# Side-chain swaps at the interface of a minibinder and a Herbaspirillum hydroxylase

The target is a hydroxylase from Herbaspirillum.

Target sequence: MAAITDVSAPFPYDGPHALQGPIQQALTRVIDPELALSIVDVGLIYSVRVADGVAHVELTMTSPACPLSEVVLDDARTEMRKVLPAGHGLDIQLVWEPPWEPARMSAKARHLMGW

Starting binder sequence: PSMLLRQMDRLADLIRELAREYGEDNEVIKELIKRYEKVRKEYDDFEERYERWKKSRDEEEREELVEMLREITREMADVQDIYYDFVEEVKRQQ

A model of the two together, with the target as the first chain:
């Protein structure tokens, strides 16, 4: 516990502690193809909840006009299935409220974007 | 220019700034330059193919372009990770 640094969790997580790390790593591997940044660093993950054998992910995009949203959703499904226990359901929903804003970006993402 | 192209141009500027400050002989900086140049060439090739595809509208070509884009953006993300890790490591040593 003392070796874990949780200064700023990248997104709200409610579920088994054992799955938090693997899920964070899985979603970090998903890249926004317009920004070439992890969707975690862009701040596109609004929440993850794992309950009753189902993982629920609320995900957004930087703009409703993004033509590659399905690429991101497909990649997120693929990476999540790699880390979820066998038989777990997966529900990834694209949400638009609240609208994404630059303040959701990590310090790393803001530095790389020059914002 | 497209958002991705602007990001690549910014990354080039960031790498140039590192090279000025820490020297082009630094092994991490040499790796950054090499990887960036490879990704930039791949992006230029992608853009040429994309412009031709806009006229043909062939679905198989579209699928190949999407896969090219996935690979390019993954490679660019890797360069950005190497860059940022270097910057953070230097900060810790100060």
């Amino acid at each position: 516990m003392a070796a874990i640094t949780d200064v700023s969790a990248p997104f709200p997580y409610d579920g088994p502690h054992a799955l938090q790390g693997p899920i964070q790593q899985a979603l970090t591997r998903v890249i926004d193809p317009e920004l070439a940044l992890s969707i975690v660093d862009v701040g596109l993950i609004y929440s993850v909840r794992v309950a009753d054998g189902v993982a629920h992910v609320e995900l957004t995009m930087t703009s409703p006009a993004c033509p590659l949203s399905e690429v991101v959703l497909d990649d997120a499904r693929t990476e999540m299935r790699k880390v979820l226990p066998a038989g777990h359901g997966l529900d990834i929903q694209l949400v638009w409220e609240p609208p994404w804003e630059p303040a959701r970006m990590s310090a790393k993402a803001r530095h790389l974007m020059g914002w | 220019p497209s958002m991705l192209l602007r990001q690549m141009d910014r990354l080039a500027d960031l790498i140039r700034e590192l090279a000025r400050e820490y020297g082009e002989d630094n092994e991490v900086i040499k790796e950054l330059i090499k990887r960036y140049e490879k990704v930039r060439k791949e992006y230029d090739d992608f853009e040429e193919r994309y412009e031709r595809w806009k006229k043909s509208r062939d679905e198989e070509e579209r699928e190949e372009l999407v896969e090219m884009l996935r690979e390019i953006t993954r490679e660019m993300a890797d360069v950005q990770d190497i860059y940022y890790d270097f910057v953070e490591e230097v900060k810790r040593q100060q």

All structures and outcomes described here are computed predictions, and none has been tested by experiment.

## Helix 1 and the middle of helix 3

Under a swap of Q to L at position 7, the binder's predicted affinity moves downward. In helix 1, Q7 rests against the target's M113, and leucine keeps that contact while also reaching the target's L35. The added nonpolar contact does not explain the loss. The starting design remains the parent, the best design so far and the basis of the next variant.

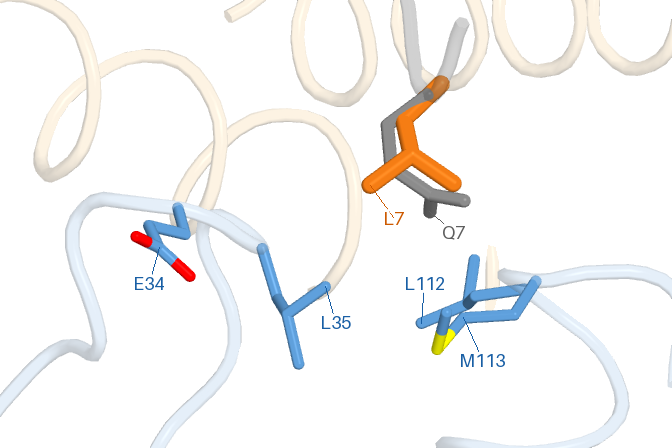
Q to L at position 7 near target E34, L35, L112 and M113, with the old side chain gray, the new one orange and target residues blue. The close-ups each come from a single predicted structure, whose polar contacts are dashed; a bond that most other predictions lack is treated as absent in the text.

Versus the parent, the variant with R to P at position 10, R to N at position 74 and A to I at position 77 is predicted to be a far weaker binder. The parent's R10 hydrogen-bonds to the backbone of target H111 and L112, its R74 to that of target R29, and its A77 lies against target I31. The variant cannot be placed reliably on the target. Proline may disrupt helix 1, but its effect is not isolated.

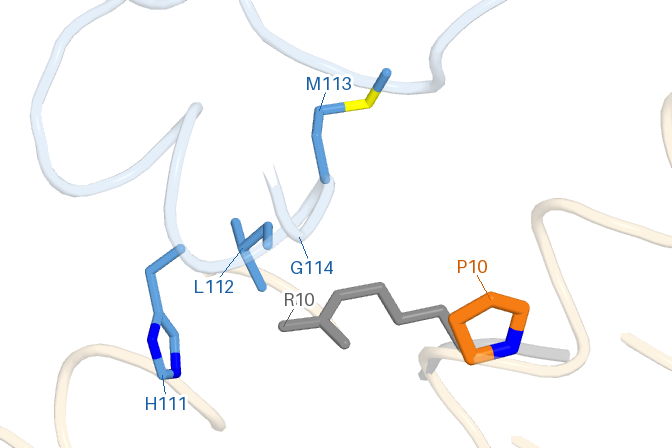
R to P at position 10, with the variant overlaid on the parent's pose beside target H111, L112, M113 and G114.

Were the binder to take on T to A at position 73, the expected result would be an improvement in binding. Both side chains sit in helix 3 against the target's loop residues P33 and A36. Alanine is smaller and favors a helix more than branched threonine does, so it plausibly fits this close approach with less strain. This variant becomes the parent.

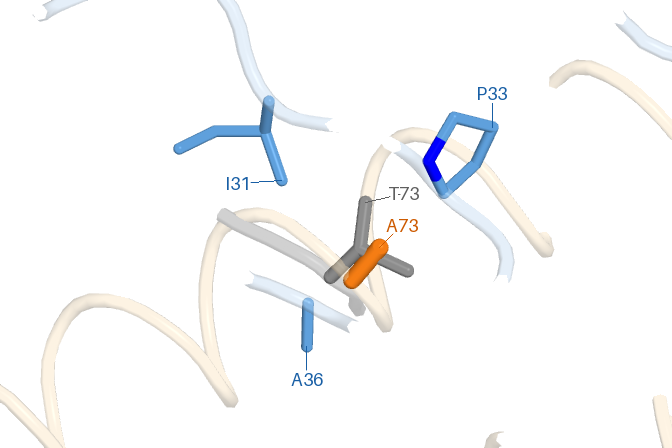
T to A at position 73, facing target I31, P33 and A36.

## The later turns of helix 3 and the contacts around position 10

Under Q to I at position 80, D to N at position 81 and Y to Q at position 84, the computed affinity falls steeply. I80 touches target A36, L37 and L112 but lacks glutamine's hydrogen bond to the A36 backbone. N81 gives up the salt bridge to target K108, and Q84 loses tyrosine's contact with target H111. The binder's Y83 also parts from H111, and its R10 loses the bond to the target's L112 backbone, suggesting that the whole patch loosens.

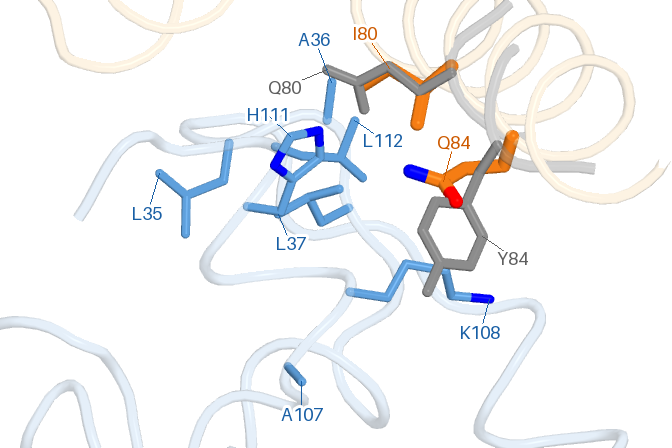
Q to I at position 80 and Y to Q at position 84, among target A36, L37, K108, H111 and L112.

Against the parent, the variant with R to E at position 10 is modelled as the weaker binder. Arginine donates hydrogen bonds to the backbone of target H111 and L112 and lies along M113 and G114, whereas glutamate only grazes L112 and G114. Backbone carbonyls at the end of a helix welcome a donor, which probably makes an acidic side chain a poor match.

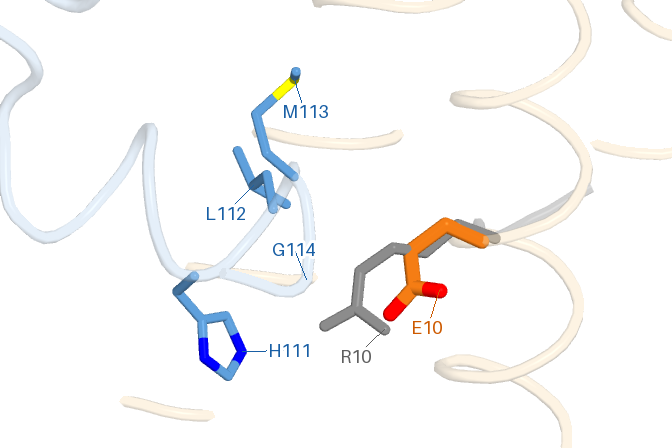
R to E at position 10, beside target H111, L112, M113 and G114.

Were the binder to adopt R to W at position 10, V to I at position 66 and R to W at position 74, predicted binding would be about unchanged. W10 retains a hydrogen bond to the target's H111 backbone, so its ring NH may partly stand in for arginine. I66 meets target L68, where valine only brushed V71, and W74 stays against target I31 without bonding to R29. The binder's Q7 gains a bond to the target's L35 backbone, while its L4 loses one to target E34. Gains and losses may cancel, and the parent is kept.

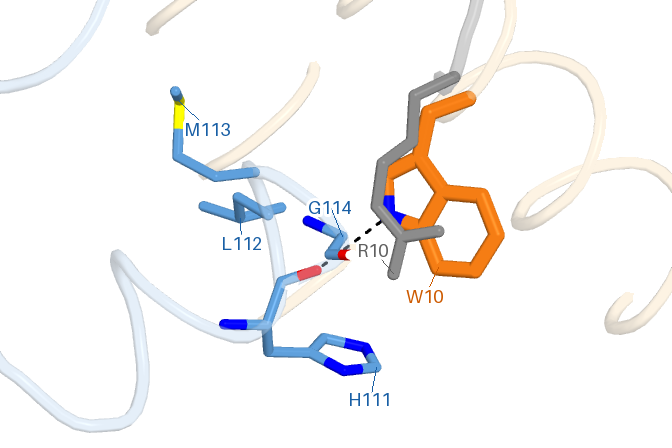
R to W at position 10, with target H111 through G114.

Under L to V at position 69, M to Y at position 76 and D to S at position 81, the modelled affinity drops sharply. Position 69 remains marginal, Y76 meets target A36 as methionine did, and S81 replaces the salt bridge to target K108 with a hydrogen bond. The cost may lie elsewhere, since binder L4, R74 and Y83 lose their hydrogen bonds to target E34, R29 and H111, respectively.

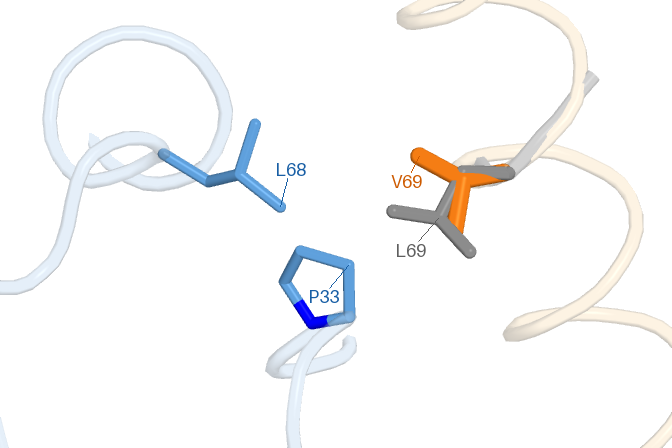
L to V at position 69, near target P33 and L68.

Versus the parent, the variant with Q to N at position 7, D to N at position 81 and Y to W at position 84 is predicted to be the stronger binder. N7 exchanges contact with target M113 for a hydrogen bond to the L35 backbone. N81 holds target K108 by a hydrogen bond instead of a salt bridge, and W84 covers target K108 and H111 as tyrosine did. The binder's M3 and R6 now engage target M113, although its Q80 loses the bond to target A36. Better seating of helix 1 may contribute, but no single swap can be credited. All three pass into the new parent.

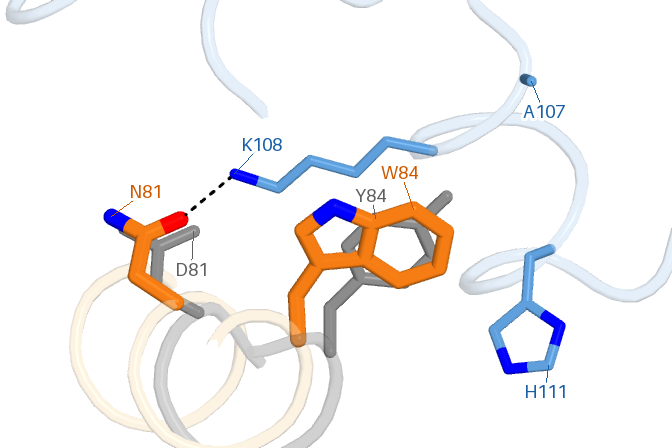
Y to W at position 84 and D to N at position 81, beside target A107, K108 and H111.

Were this parent to take on R to K at position 10, N to F at position 81 and Y to F at position 83, the computed result would be a large loss of binding. K10 touches target L112 without arginine's backbone bonds, F81 leaves target K108, and F83 leaves target H111 and L112. Every swap removes hydrogen bonding, which suggests that preserving a charge or a ring is not sufficient here.

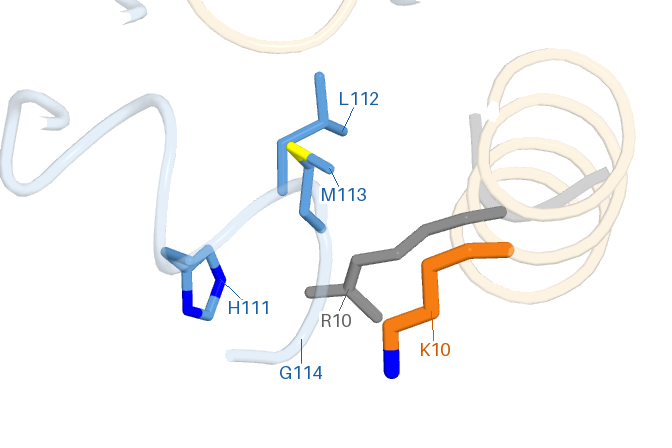
R to K at position 10, alongside target H111, L112, M113 and G114.

## Helix 2

Under E to A at position 51, the predicted affinity stays about where it was. Neither side chain makes lasting contact with the target from helix 2, which probably explains the indifference. The swap is not carried forward.

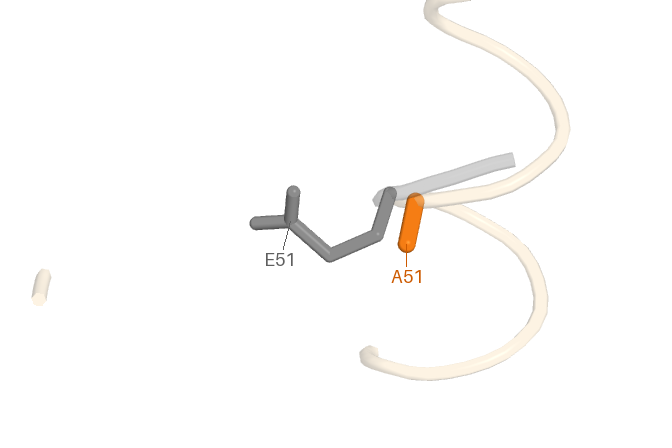
E to A at position 51, with no target residue near enough to be drawn.

## Positions facing target I31 to L37 and H111 to G114

Compared with the parent, the variant with R to Y at position 10, L to F at position 14 and Q to R at position 80 is expected to bind far more weakly. Y10 contacts only target M113, and position 14 shifts from target H111 to L112. Where glutamine simply leaned on L112, R80 bonds to the backbone of target L35, A36 and L112, while the binder's N7 loses its bond to L35. The new bonds apparently do not make up for those surrendered by helix 1.

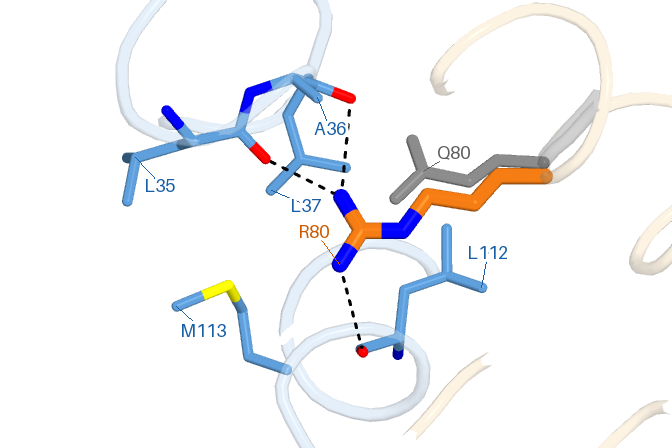
Q to R at position 80, among target L35, A36, L37, L112 and M113.

Were the binder to carry L to I at position 4, A to V at position 73 and R to I at position 74, a large loss of binding would be expected. I4 lacks leucine's backbone bond to target E34 and its contact with A36. V73 adds target I31 to alanine's contacts, while I74 only skims I31 and cannot bond to target R29. Each new residue branches close to the backbone, and together they may hinder a snug fit against the loop.

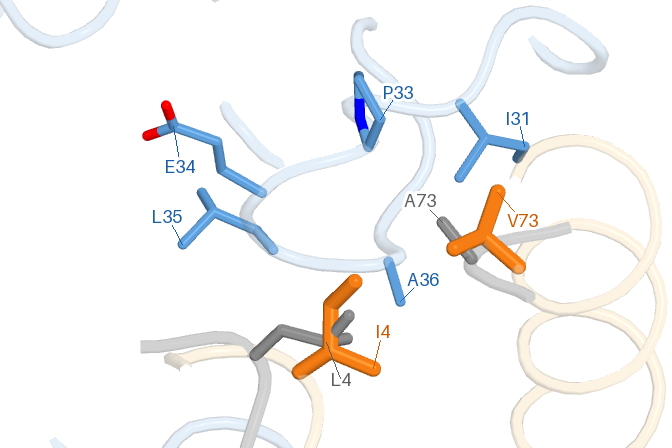
A to V at position 73 and L to I at position 4, around target I31, P33, E34, L35 and A36.

Under R to F at position 10, L to N at position 69 and A to V at position 73, the computed affinity declines. F10 lies across target L112, M113 and G114 but has no side-chain donor for their backbone. N69 loses leucine's faint contacts, and V73 again reaches target I31. Either the missing hydrogen bonds at position 10 or the added bulk at 73 could be responsible.

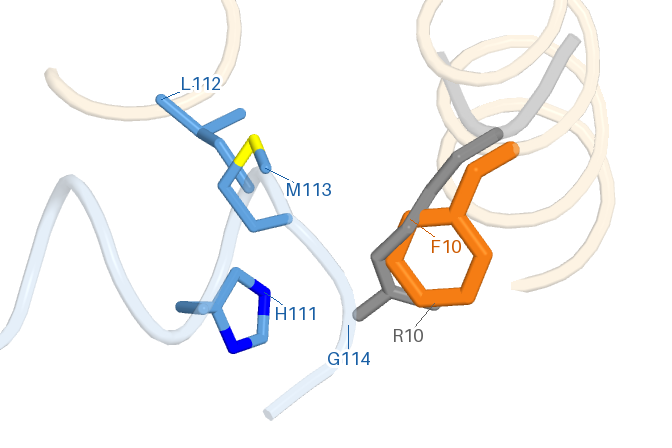
R to F at position 10, next to target H111 through G114.

Versus the parent, the variant with M to L at position 76 is predicted to be about as good a binder. Both side chains rest on target A36, a nonpolar contact that seems to accept either shape. The parent keeps its methionine.

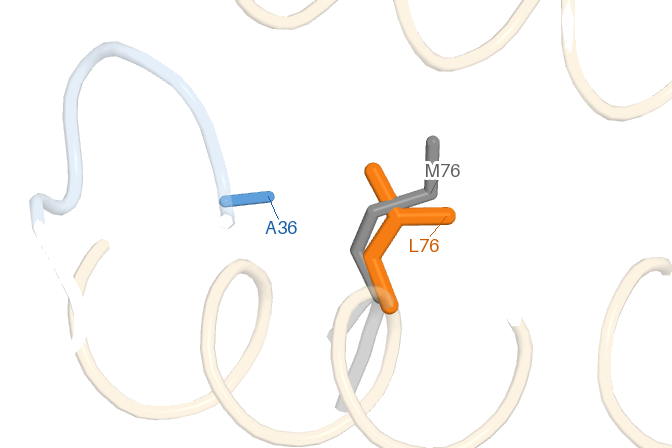
M to L at position 76, opposite target A36.

Were the binder to take on Y to A at position 83, the modelled result would be a loss of binding. Tyrosine hydrogen-bonds to target H111 and presses against H111 and L112, whereas alanine holds neither. The binder's R6 also loses its bond to the target's M113 backbone, and the renewed bond from binder Q80 to target A36 evidently does not compensate. This lone swap supports a role for tyrosine without separating its ring from its hydroxyl.

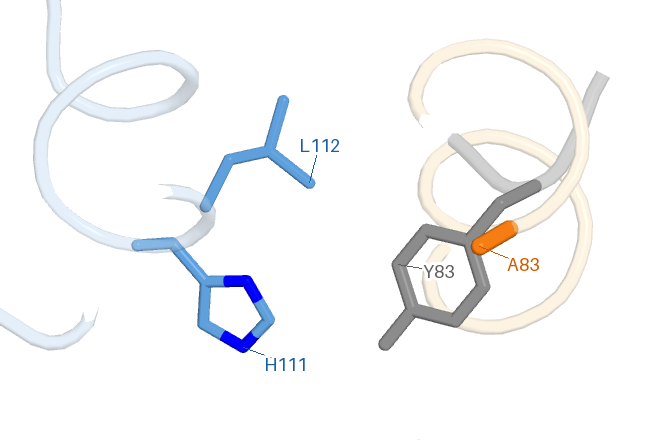
Y to A at position 83, beside target H111 and L112.

Under N to Y at position 7, L to Y at position 14 and N to Y at position 81, the predicted affinity moves far downward. Y7 trades the bond to the target's L35 backbone for packing against L35 and M113. Y14 bonds to the backbone of target H111, which leucine only touched, and Y81 exchanges the bond to target K108 for bonds to S38 and D41. Meanwhile, binder M3 leaves target L35 and M113, and binder L4 loses its bond to target E34. The bulky rings may displace the start of helix 1.

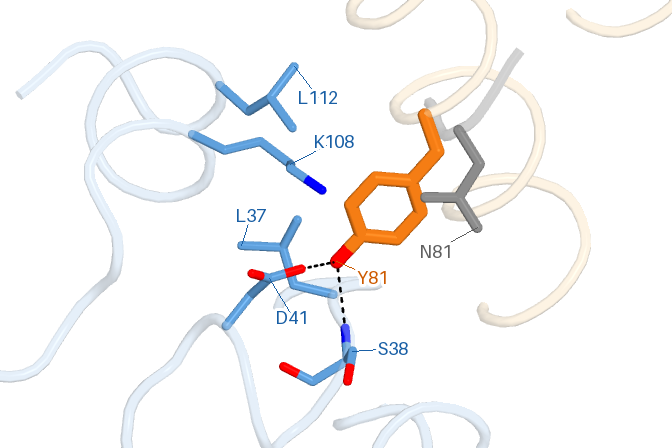
N to Y at position 81, among target L37, S38, D41, K108 and L112.

## The edge near target R29 and D75

Relative to the parent, the variant with L to M at position 69, A to L at position 73 and R to Q at position 74 is computed to be much the weaker binder. M69 loses an already slight contact, L73 extends to target I31, and Q74 lacks arginine's bond to the target's R29 backbone. Binder L4 and R6 lose their backbone bonds too, consistent with a larger residue at 73 shifting the binder, although that swap is not isolated.

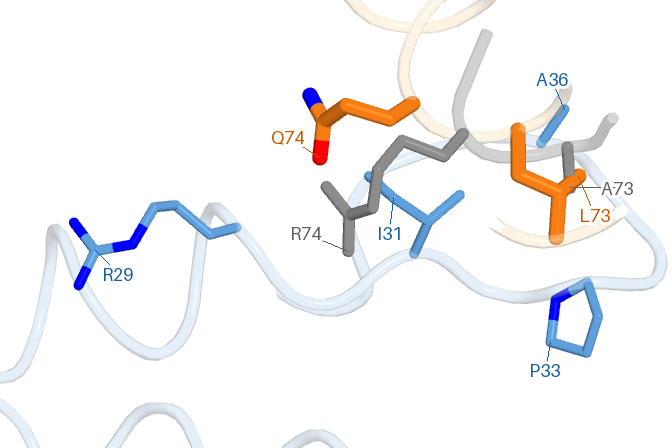
A to L at position 73 and R to Q at position 74, facing target R29, I31, P33 and A36.

Were the binder to adopt M to W at position 3, R to F at position 6 and R to W at position 70, predicted binding would suffer greatly. W3 adds target W115 to methionine's contacts, but F6 cannot keep the bond to the target's M113 backbone. W70 spreads over target P33, V71, V72 and D75 at the expense of the salt bridge to D75, and binder R74 loses its bond to target R29. Broader packing appears to be a poor exchange for these polar contacts.

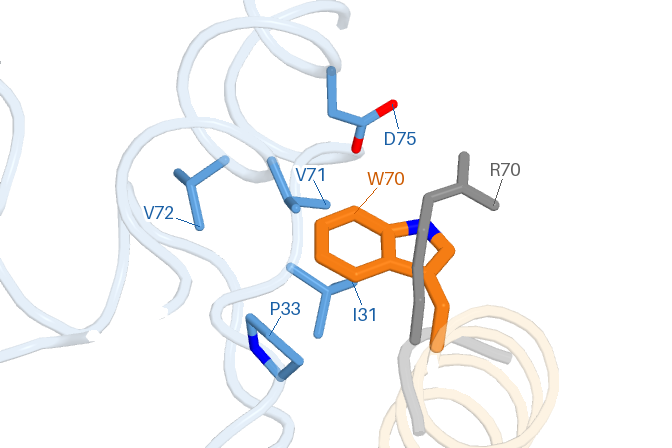
R to W at position 70, near target I31, P33, V71, V72 and D75.

## The interface as a whole

The best design combines T to A at position 73 with Q to N at position 7, D to N at position 81 and Y to W at position 84. It is predicted to bind far better than the starting design, and its interface is modelled with confidence.

Final binder sequence: PSMLLRNMDRLADLIRELAREYGEDNEVIKELIKRYEKVRKEYDDFEERYERWKKSRDEEEREELVEMLREIAREMADVQNIYWDFVEEVKRQQ

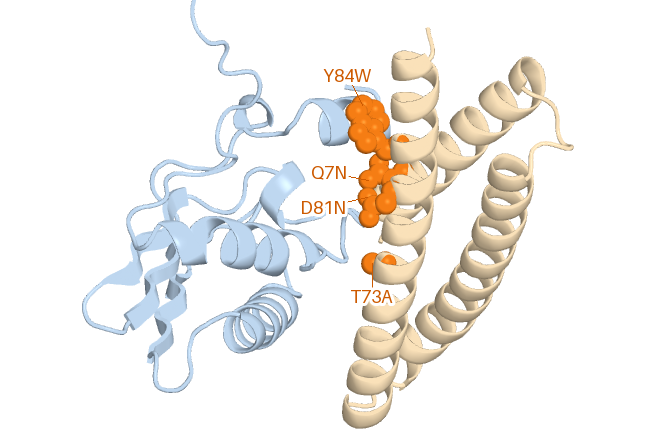
The whole final complex, with the target pale blue, the binder pale orange and side chains that differ from the start as orange spheres.

The predictions favor a binder that hydrogen-bonds to the target's exposed backbone. In helix 1, the L4 main chain and the side chains of R6 and N7 pair with target E34, M113 and L35, respectively, beside a nonpolar M3. Position 10 appears to need a donor that reaches the target's H111 backbone. Arginine supplies one, and the only replacement seen without a predicted loss, tryptophan in the company of other swaps, keeps that bond.

In helix 3, the predictions favor a small alanine at 73 against target P33 and A36, methionine or leucine at 76, and tyrosine at 83 against target H111 and L112, all supported by single swaps. Grouped swaps point less directly to arginines at 70 and 74 for target D75 and the R29 backbone, glutamine at 80, a compact polar partner for target K108 at 81, and an aromatic ring at 84.

The same predictions argue against proline or an acid at position 10, added bulk at 73, and replacing several hydrogen-bonding residues with large rings at once. Variants that gain contacts at the swapped site often lose them elsewhere, so each swap is best judged across both contacting helices.